The starting design is an 80-residue minibinder, modelled against an HTH merR-type domain-containing protein from Pseudonocardiaceae.

Target sequence: MRIGELARRAGTTTRALRFYESQGLLEARRSANGYREYGEEDFRLVNEIQTLQAVGFSLEDTRPFVDCLRSGHETGDSCADSIEVYQRKLDEVDACLDQLNAVRASLVAKLARALAPQPGPCVVTDPDITEANDIVVTDPAIAEAKAEAEAEAKAKAEAEAEANDIEES

Starting design: GLDEAIEEVVEAAKRMPGLGPTPEPLLERLVAELDAALAAGPTDADVRAVRRGIRRLEAYKNSSAIQQLEMFLFDVEESQ

In silico complex, binder last:
């Protein structure tokens, strides 16, 4: 098939296919008329590259998978070099998940503090339900953090009320 | 313009480093600006902006946008 048909079947562009060729990931045969010609093996290589890139692999990361398929393996991830690329990508993804989990934990704590009753210079020591308590909380971690903050606020308010009674007496 | 499209992609990459994919609307806009620059005859300023974009995006491992910028440079070299 010609480059235009390969691009159409693979859901990509002829520009991308020429770039893959320039990087040694795709190799066209030349017809007698000078046209680039590709087979079903080339379609499989392009699909492998695209599948890997869709989950965030760089073009260079796809090379061990392409080489593995060219060696006659049924899947690009049957080779040790391909497995090493998977392991490295998983480490990168895990590091990003750790960063996102840290941001999430910080937001959970900030939201819980914002929803907790504020102990202030008021004469009432029993905090009534506020509008913050009317908000539906669907995340168990937020509900747990809010309850802890409320218990701390109650303990502080009781301590302050006790101190004020002693002073006035 | 091309500079603005590159800047939007860089700012998105700063928020999510190491995840690779550029948000689809931003990537589509970048591709459209790159194609427009190629059709109009890419300037030296366009090439410099693209090379700078690649260097900035490498710090965030944004492979999808870097590939589009590299394909632009490849096309410029092929036209010369």
């Amino acid at each position: 098939m010609r480059i235009g048909e390969l691009a159409r079947r693979a859901g990509t562009t002829t520009r991308a296919l020429r770039f893959y060729e320039s990087q040694g990931l795709l190799e066209a045969r030349r017809s007698a008329n000078g046209y680039r010609e590709y087979g079903e093996e080339d379609f499989r290589l392009v699909n492998e590259i695209q599948t890997l890139q869709a989950v965030g692999f760089s073009l260079e990361d796809t090379r061990p998978f392409v080489d593995c398929l060219r060696s006659g393996h049924e899947t690009g991830d049957s080779c040790a070099d391909s497995i090493e690329v998977y392991q490295r990508k998983l480490d990168e993804v895990d590091a990003c998940l750790d960063q996102l989990n840290a941001v999430r934990a910080s937001l959970v704590a900030k939201l819980a503090r914002a929803l907790a009753p504020q102990p202030g210079p008021c004469v009432v020591t029993d905090p009534d339900i506020t509008e913050a308590n009317d908000i539906v909380v669907t995340d168990p971690a937020i509900a747990e953090a809010k309850a802890e903050a409320e218990a701390e606020a109650k303990a502080k308010a009781e301590a302050e009320a006790e101190a004020n009674d002693i002073e006035e007496s | 313009g091309l500079d603005e499209a590159i800047e939007e992609v860089v700012e998105a990459a700063k928020r999510m480093p190491g995840l690779g994919p550029t948000p689809e609307p931003l990537l589509e806009r970048l591709v459209a600006e790159l194609d427009a620059a190629l059709a109009a005859g890419p300037t030296d300023a366009d090439v410099r902006a693209v090379r700078r974009g690649i260097r900035r995006l490498e710090a965030y491992k944004n492979s999808s946008a870097i590939q589009q910028l590299e394909m632009f440079l490849f096309d410029v070299e092929e036209s010369q």

Helix 4 of the binder makes most of the contact, lying across target residues R15, A16, R18, F19 and S22 and extending to the target's Q53 and S58. From helix 2, binder D35 forms a salt bridge with target R15, while binder loop residue L19 rests on target C96. All structures and binding outcomes here come from computation, not measurement. Each candidate is made from the best design so far, called the reference, and compared with it.

What follows from changing L to K at position 38 and S to R at position 63? Binder L38, in helix 2, grazes target R15, and binder S63, in helix 4, lies against target loop residue S58.

Result: Predicted affinity falls, and the starting design remains the reference. The candidate cannot be placed reliably on the target, so contacts cannot tell us which mutation is responsible.

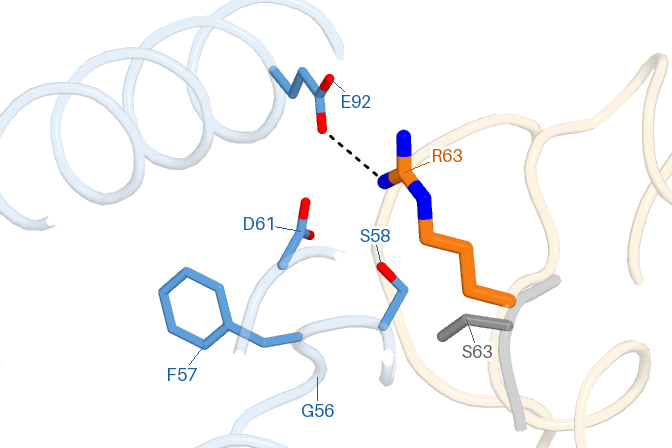
S to R at position 63, with the old side chain gray, the new one orange and target G56, F57, S58, D61 and E92 blue. The close-ups each come from a single predicted structure, whose polar contacts are dashed; the description keeps to bonds found in a majority of the models.

How does Q to H at position 67 fare? This helix 4 glutamine hydrogen-bonds to target Q53.

Result: The mutation is predicted to improve binding and is kept. Histidine preserves the hydrogen bond and also settles against target F19 and Q53, probably because its ring combines polar atoms with a flat packing surface. Elsewhere, binder P21 meets target G56, and binder K61 forms a salt bridge with target E92.

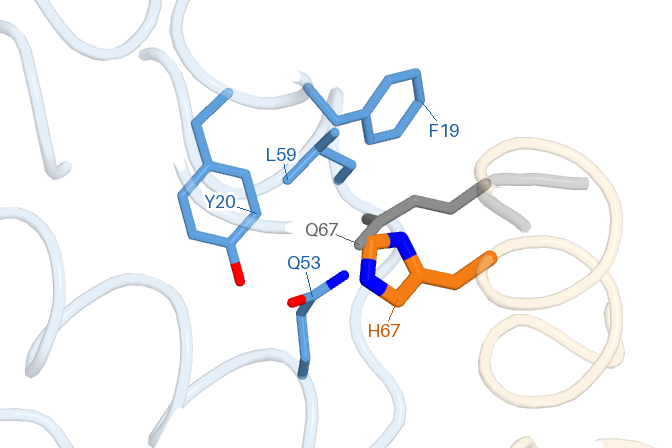
Q to H at position 67, beside target F19, Y20, Q53 and L59.

What about P to M at position 17 with F to Q at position 74? Binder loop residue P17 brushes target C96 and Q99, while F74, in binder helix 4, sits against target R18, F19 and S22.

Result: This candidate is expected to be a far weaker binder and is discarded. No dependable pose emerges. Losing the aromatic ring or the proline's rigidity could be costly, but the effects cannot be separated.

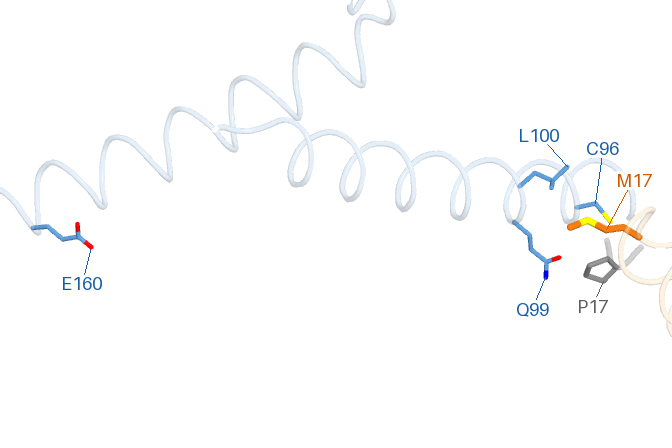
P to M at position 17, with target C96, Q99, L100 and E160.

Suppose D to S at position 35 accompanies D to E at position 75: what happens? Both aspartates, in binder helices 2 and 4 respectively, form salt bridges with target R15.

Result: Predicted affinity is about the same, and neither mutation is retained. Binder S35 has no lasting contact, whereas binder E75 pairs with both target R15 and R18. The bridge gained may offset the one lost.

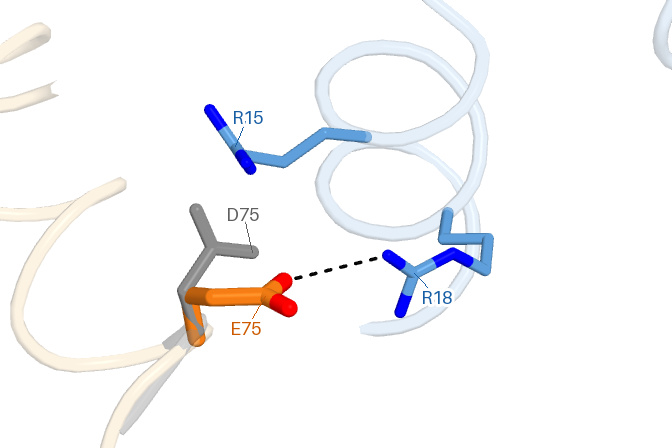
D to E at position 75, facing target R15 and R18.

What does D to N at position 75 do? The aspartate both leans on target R15 and pairs with its charge.

Result: It is predicted to diminish binding, so the aspartate stays. Asparagine still touches target R15 but forms no salt bridge. Since the two side chains are nearly the same size, the missing negative charge is the likely cause.

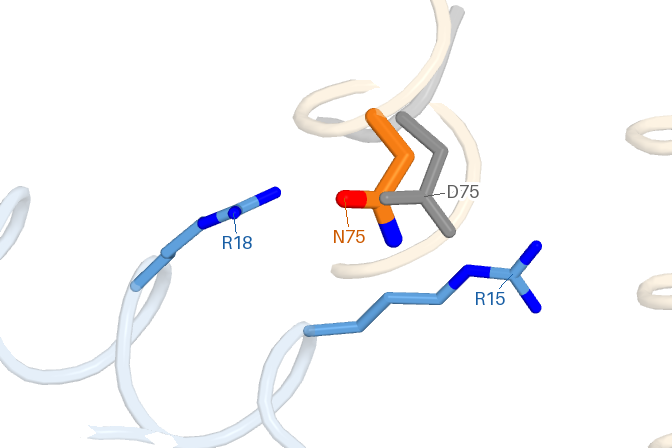
D to N at position 75, facing target R15 and R18.

How does the design respond to P to R at position 21? This binder loop proline rests against target G56.

Result: Predicted affinity rises, making this candidate the reference. The arginine lies against target V55, and binder S63 gains a hydrogen bond to the backbone of target S58. With no salt bridge from the arginine, the benefit may come from its long hydrocarbon stem or from a freer loop.

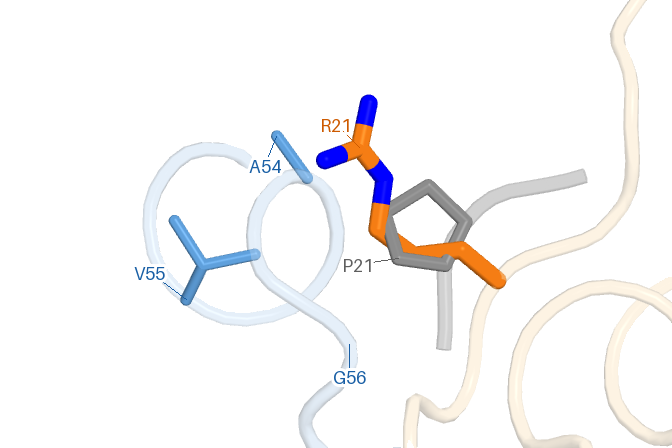
P to R at position 21, near target A54, V55 and G56.

What happens with D to E at position 75 alone? The aspartate still touches and forms a salt bridge with target R15, and this time binder D35 stays in place.

Result: The mutation is predicted to boost binding and carries forward. Glutamate bridges to both target R15 and R18, presumably thanks to its extra methylene, although binder S63 loses its hydrogen bond to target S58. This suggests that removing D35 masked a benefit earlier, though the reference has also changed since then.

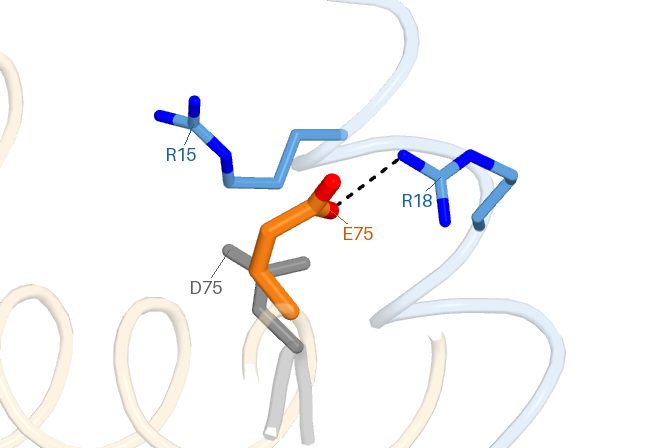
D to E at position 75, with target R15 and R18.

What comes of S to A at position 63 plus S to Q at position 64? In binder helix 4, S63 contacts target S58, while its neighbor has no consistent partner.

Result: The candidate is expected to be a stronger binder, and both mutations join the reference. Binder A63 stays against target S58, binder Q64 hydrogen-bonds to the backbone of target Q53 and A54, and binder M16 now meets target C96. Glutamine's longer reach is a plausible explanation, but neither mutation is tested alone.

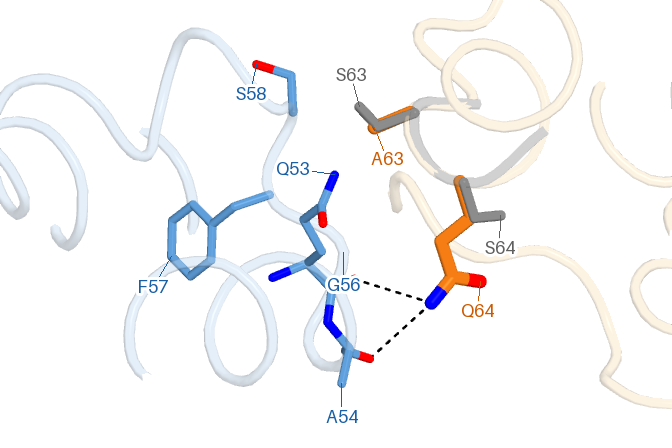
S to A at position 63 and S to Q at position 64, alongside target Q53, A54, G56, F57 and S58.

Does R to Q at position 21 make a difference? The binder's arginine lies along target V55.

Result: Predicted affinity holds about level, and arginine is retained. Glutamine keeps the contact and adds hydrogen bonds to the backbone of target A54 and V55. Positive charge therefore seems dispensable here, and the new bonds may merely repay the cost of shedding water.

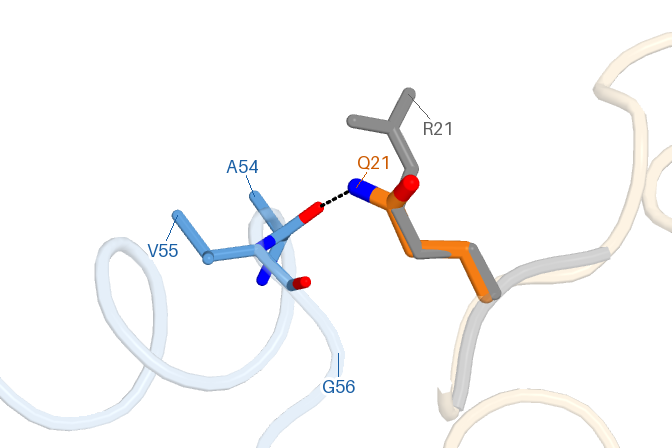
R to Q at position 21, near target A54, V55 and G56.

What if H to Q at position 67 and E to D at position 75 restore two starting residues? Binder H67 contacts target F19 and hydrogen-bonds to target Q53, while binder E75 pairs with target R15 and R18.

Result: Predicted affinity falls sharply, and the reference stands. The glutamine keeps the hydrogen bond without the ring's packing, and the aspartate bridges only to target R15. Binder Q64 also loses its bonds to the target backbone. The drop probably reflects both reversals, in keeping with the separate gains seen earlier at these positions.

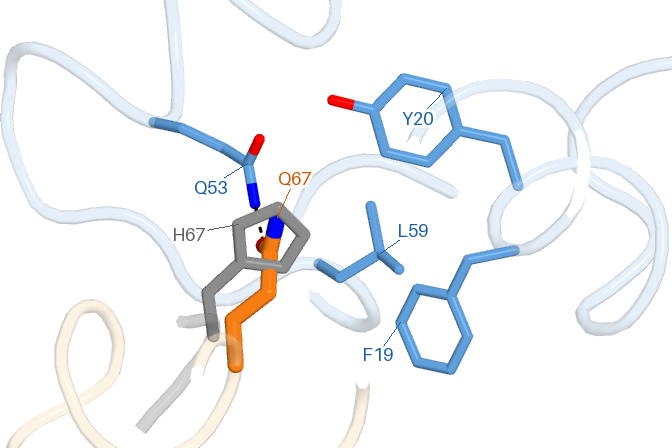
H to Q at position 67, beside target F19, Y20, Q53 and L59.

What is the effect of D to E at position 3? This aspartate in binder helix 1 has no persistent contact with the target.

Result: Predicted binding is essentially unchanged, and the mutation is dropped. Glutamate likewise finds no partner, though binder M16 slips off target C96. Keeping the same charge away from the interface probably disturbs little.

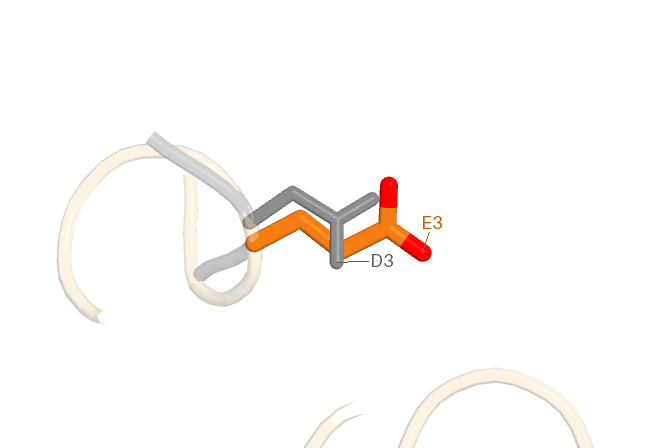
D to E at position 3, with no target residue near enough to draw.

How do L to A at position 19 and P to R at position 25 work out together? Binder L19 rests on target V93 and C96, and its backbone hydrogen-bonds to target K89. Binder P25, in helix 2, has no regular target partner.

Result: The pair is predicted to improve binding and enters the reference. Alanine keeps the backbone bond and sits against target E92 and V93, while the arginine makes no lasting contact. Binder M16 shifts from target C96 to L100, and binder K61 loses its bridge to target E92. A smaller side chain may let the loop reseat along this target helix, although replacing the proline could also contribute.

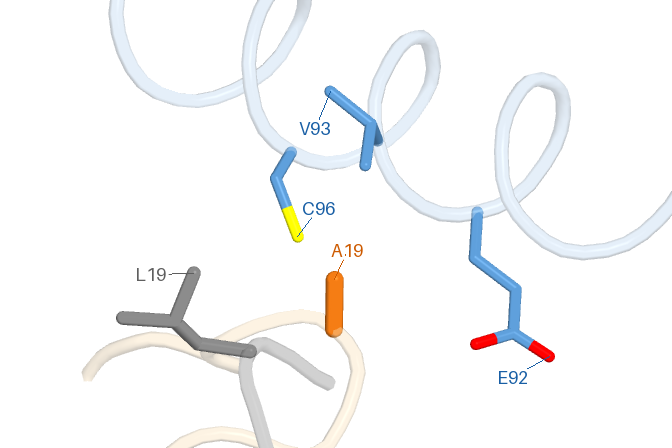
L to A at position 19, with target E92, V93 and C96.

Where does R to N at position 21 lead? In the reference, this loop arginine still leans on target V55.

Result: The mutation is predicted to impair binding severely and is rejected. Asparagine only skims target A54, V55 and G56, and binder A19 loses its packing against target E92 and V93. Shorter than glutamine or arginine, it may lack the reach to steady the loop.

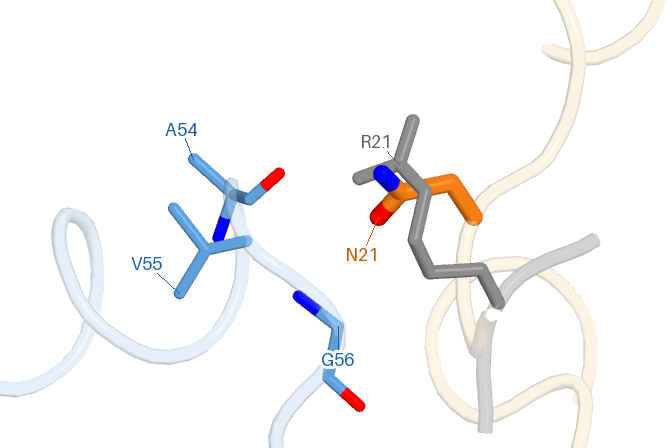
R to N at position 21, near target A54, V55 and G56.

And R to Y at position 21? Here an aromatic ring replaces the arginine that contacts target V55.

Result: A much weaker binder is expected, so arginine stays. Tyrosine makes only glancing contact with target A54 and G56. Binder M16, P17 and A19 lose their packing against target L100, Q99 and E92 respectively, although binder K61 regains its bridge to target E92. The rigid ring seems to fit poorly where a flexible chain is accommodated, unsettling the loop.

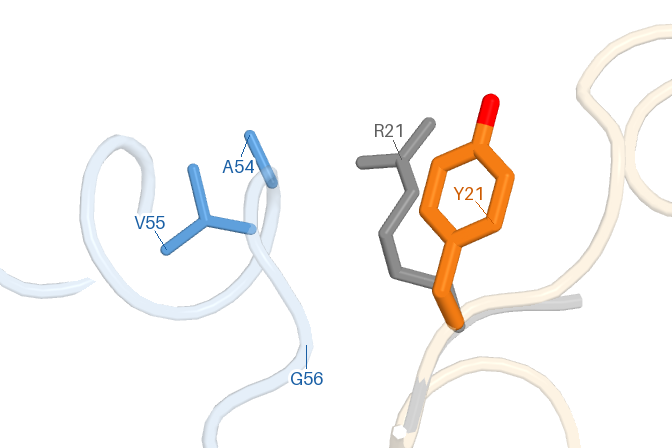
R to Y at position 21, near target A54, V55 and G56.

What does R to L at position 15 of the binder bring? This helix 1 arginine, distinct from the target's R15, has no stable contact across the interface.

Result: Predicted affinity falls, leaving the reference in place. Leucine just brushes target L100. Binder M16, P17 and A19 again lose their packing against target L100, Q99 and E92, while the bridge from binder K61 returns. The mutation may act indirectly, by shifting the adjacent loop.

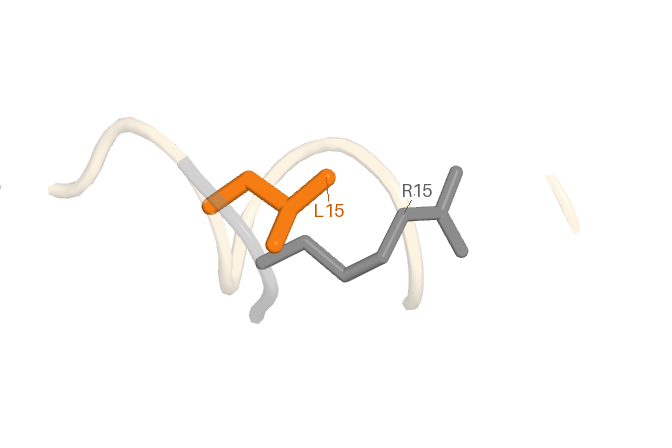
R to L at position 15 of the binder, with the old binder overlaid on the new pose and no target residue near enough to draw.

The best design overall is the candidate that introduces binder A19 and R25, and it also carries R21, A63, Q64, H67 and E75. It is expected to be a far stronger binder than the starting design, and its interface is modelled with confidence.

Final design: GLDEAIEEVVEAAKRMPGAGRTPERLLERLVAELDAALAAGPTDADVRAVRRGIRRLEAYKNAQAIHQLEMFLFEVEESQ

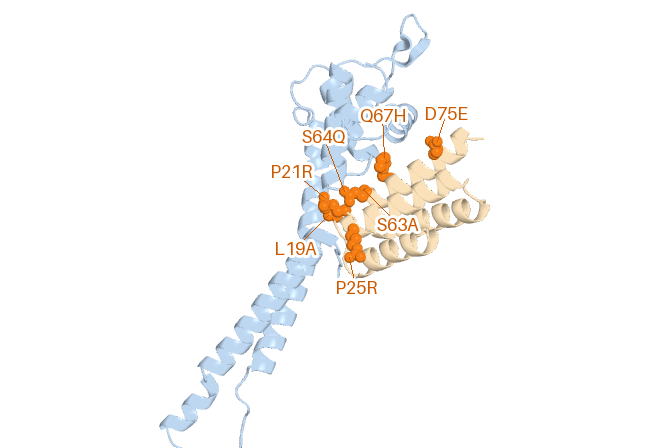
The whole final complex, with the target pale blue, the binder pale orange and side chains that differ from the start as orange spheres.

Against this target, the predictions favor acidic side chains facing its R15 and R18. Binder E75 reaches both arginines, supported by binder D35 at the first and E78 at the second. Around target F19, they favor the rings and hydrophobic surface of binder H67, M71 and F74, with the histidine also bonding to target Q53. Nearby, a small residue at binder position 63 and a glutamine at 64, which reaches the target backbone, are favored as a pair.

In the binder loop, the predictions favor a long, flexible side chain at position 21, either arginine or glutamine, against target V55. Binder M16, P17 and a small A19 line the target helix from K89 to L100, though alanine is tested only alongside binder R25.

The predictions argue against neutralizing or shortening the acid at binder position 75, returning to glutamine at 67, placing asparagine or tyrosine at 21, and using leucine at 15. They also disfavor binder K38 with R63, and binder M17 with Q74, each judged only as a pair.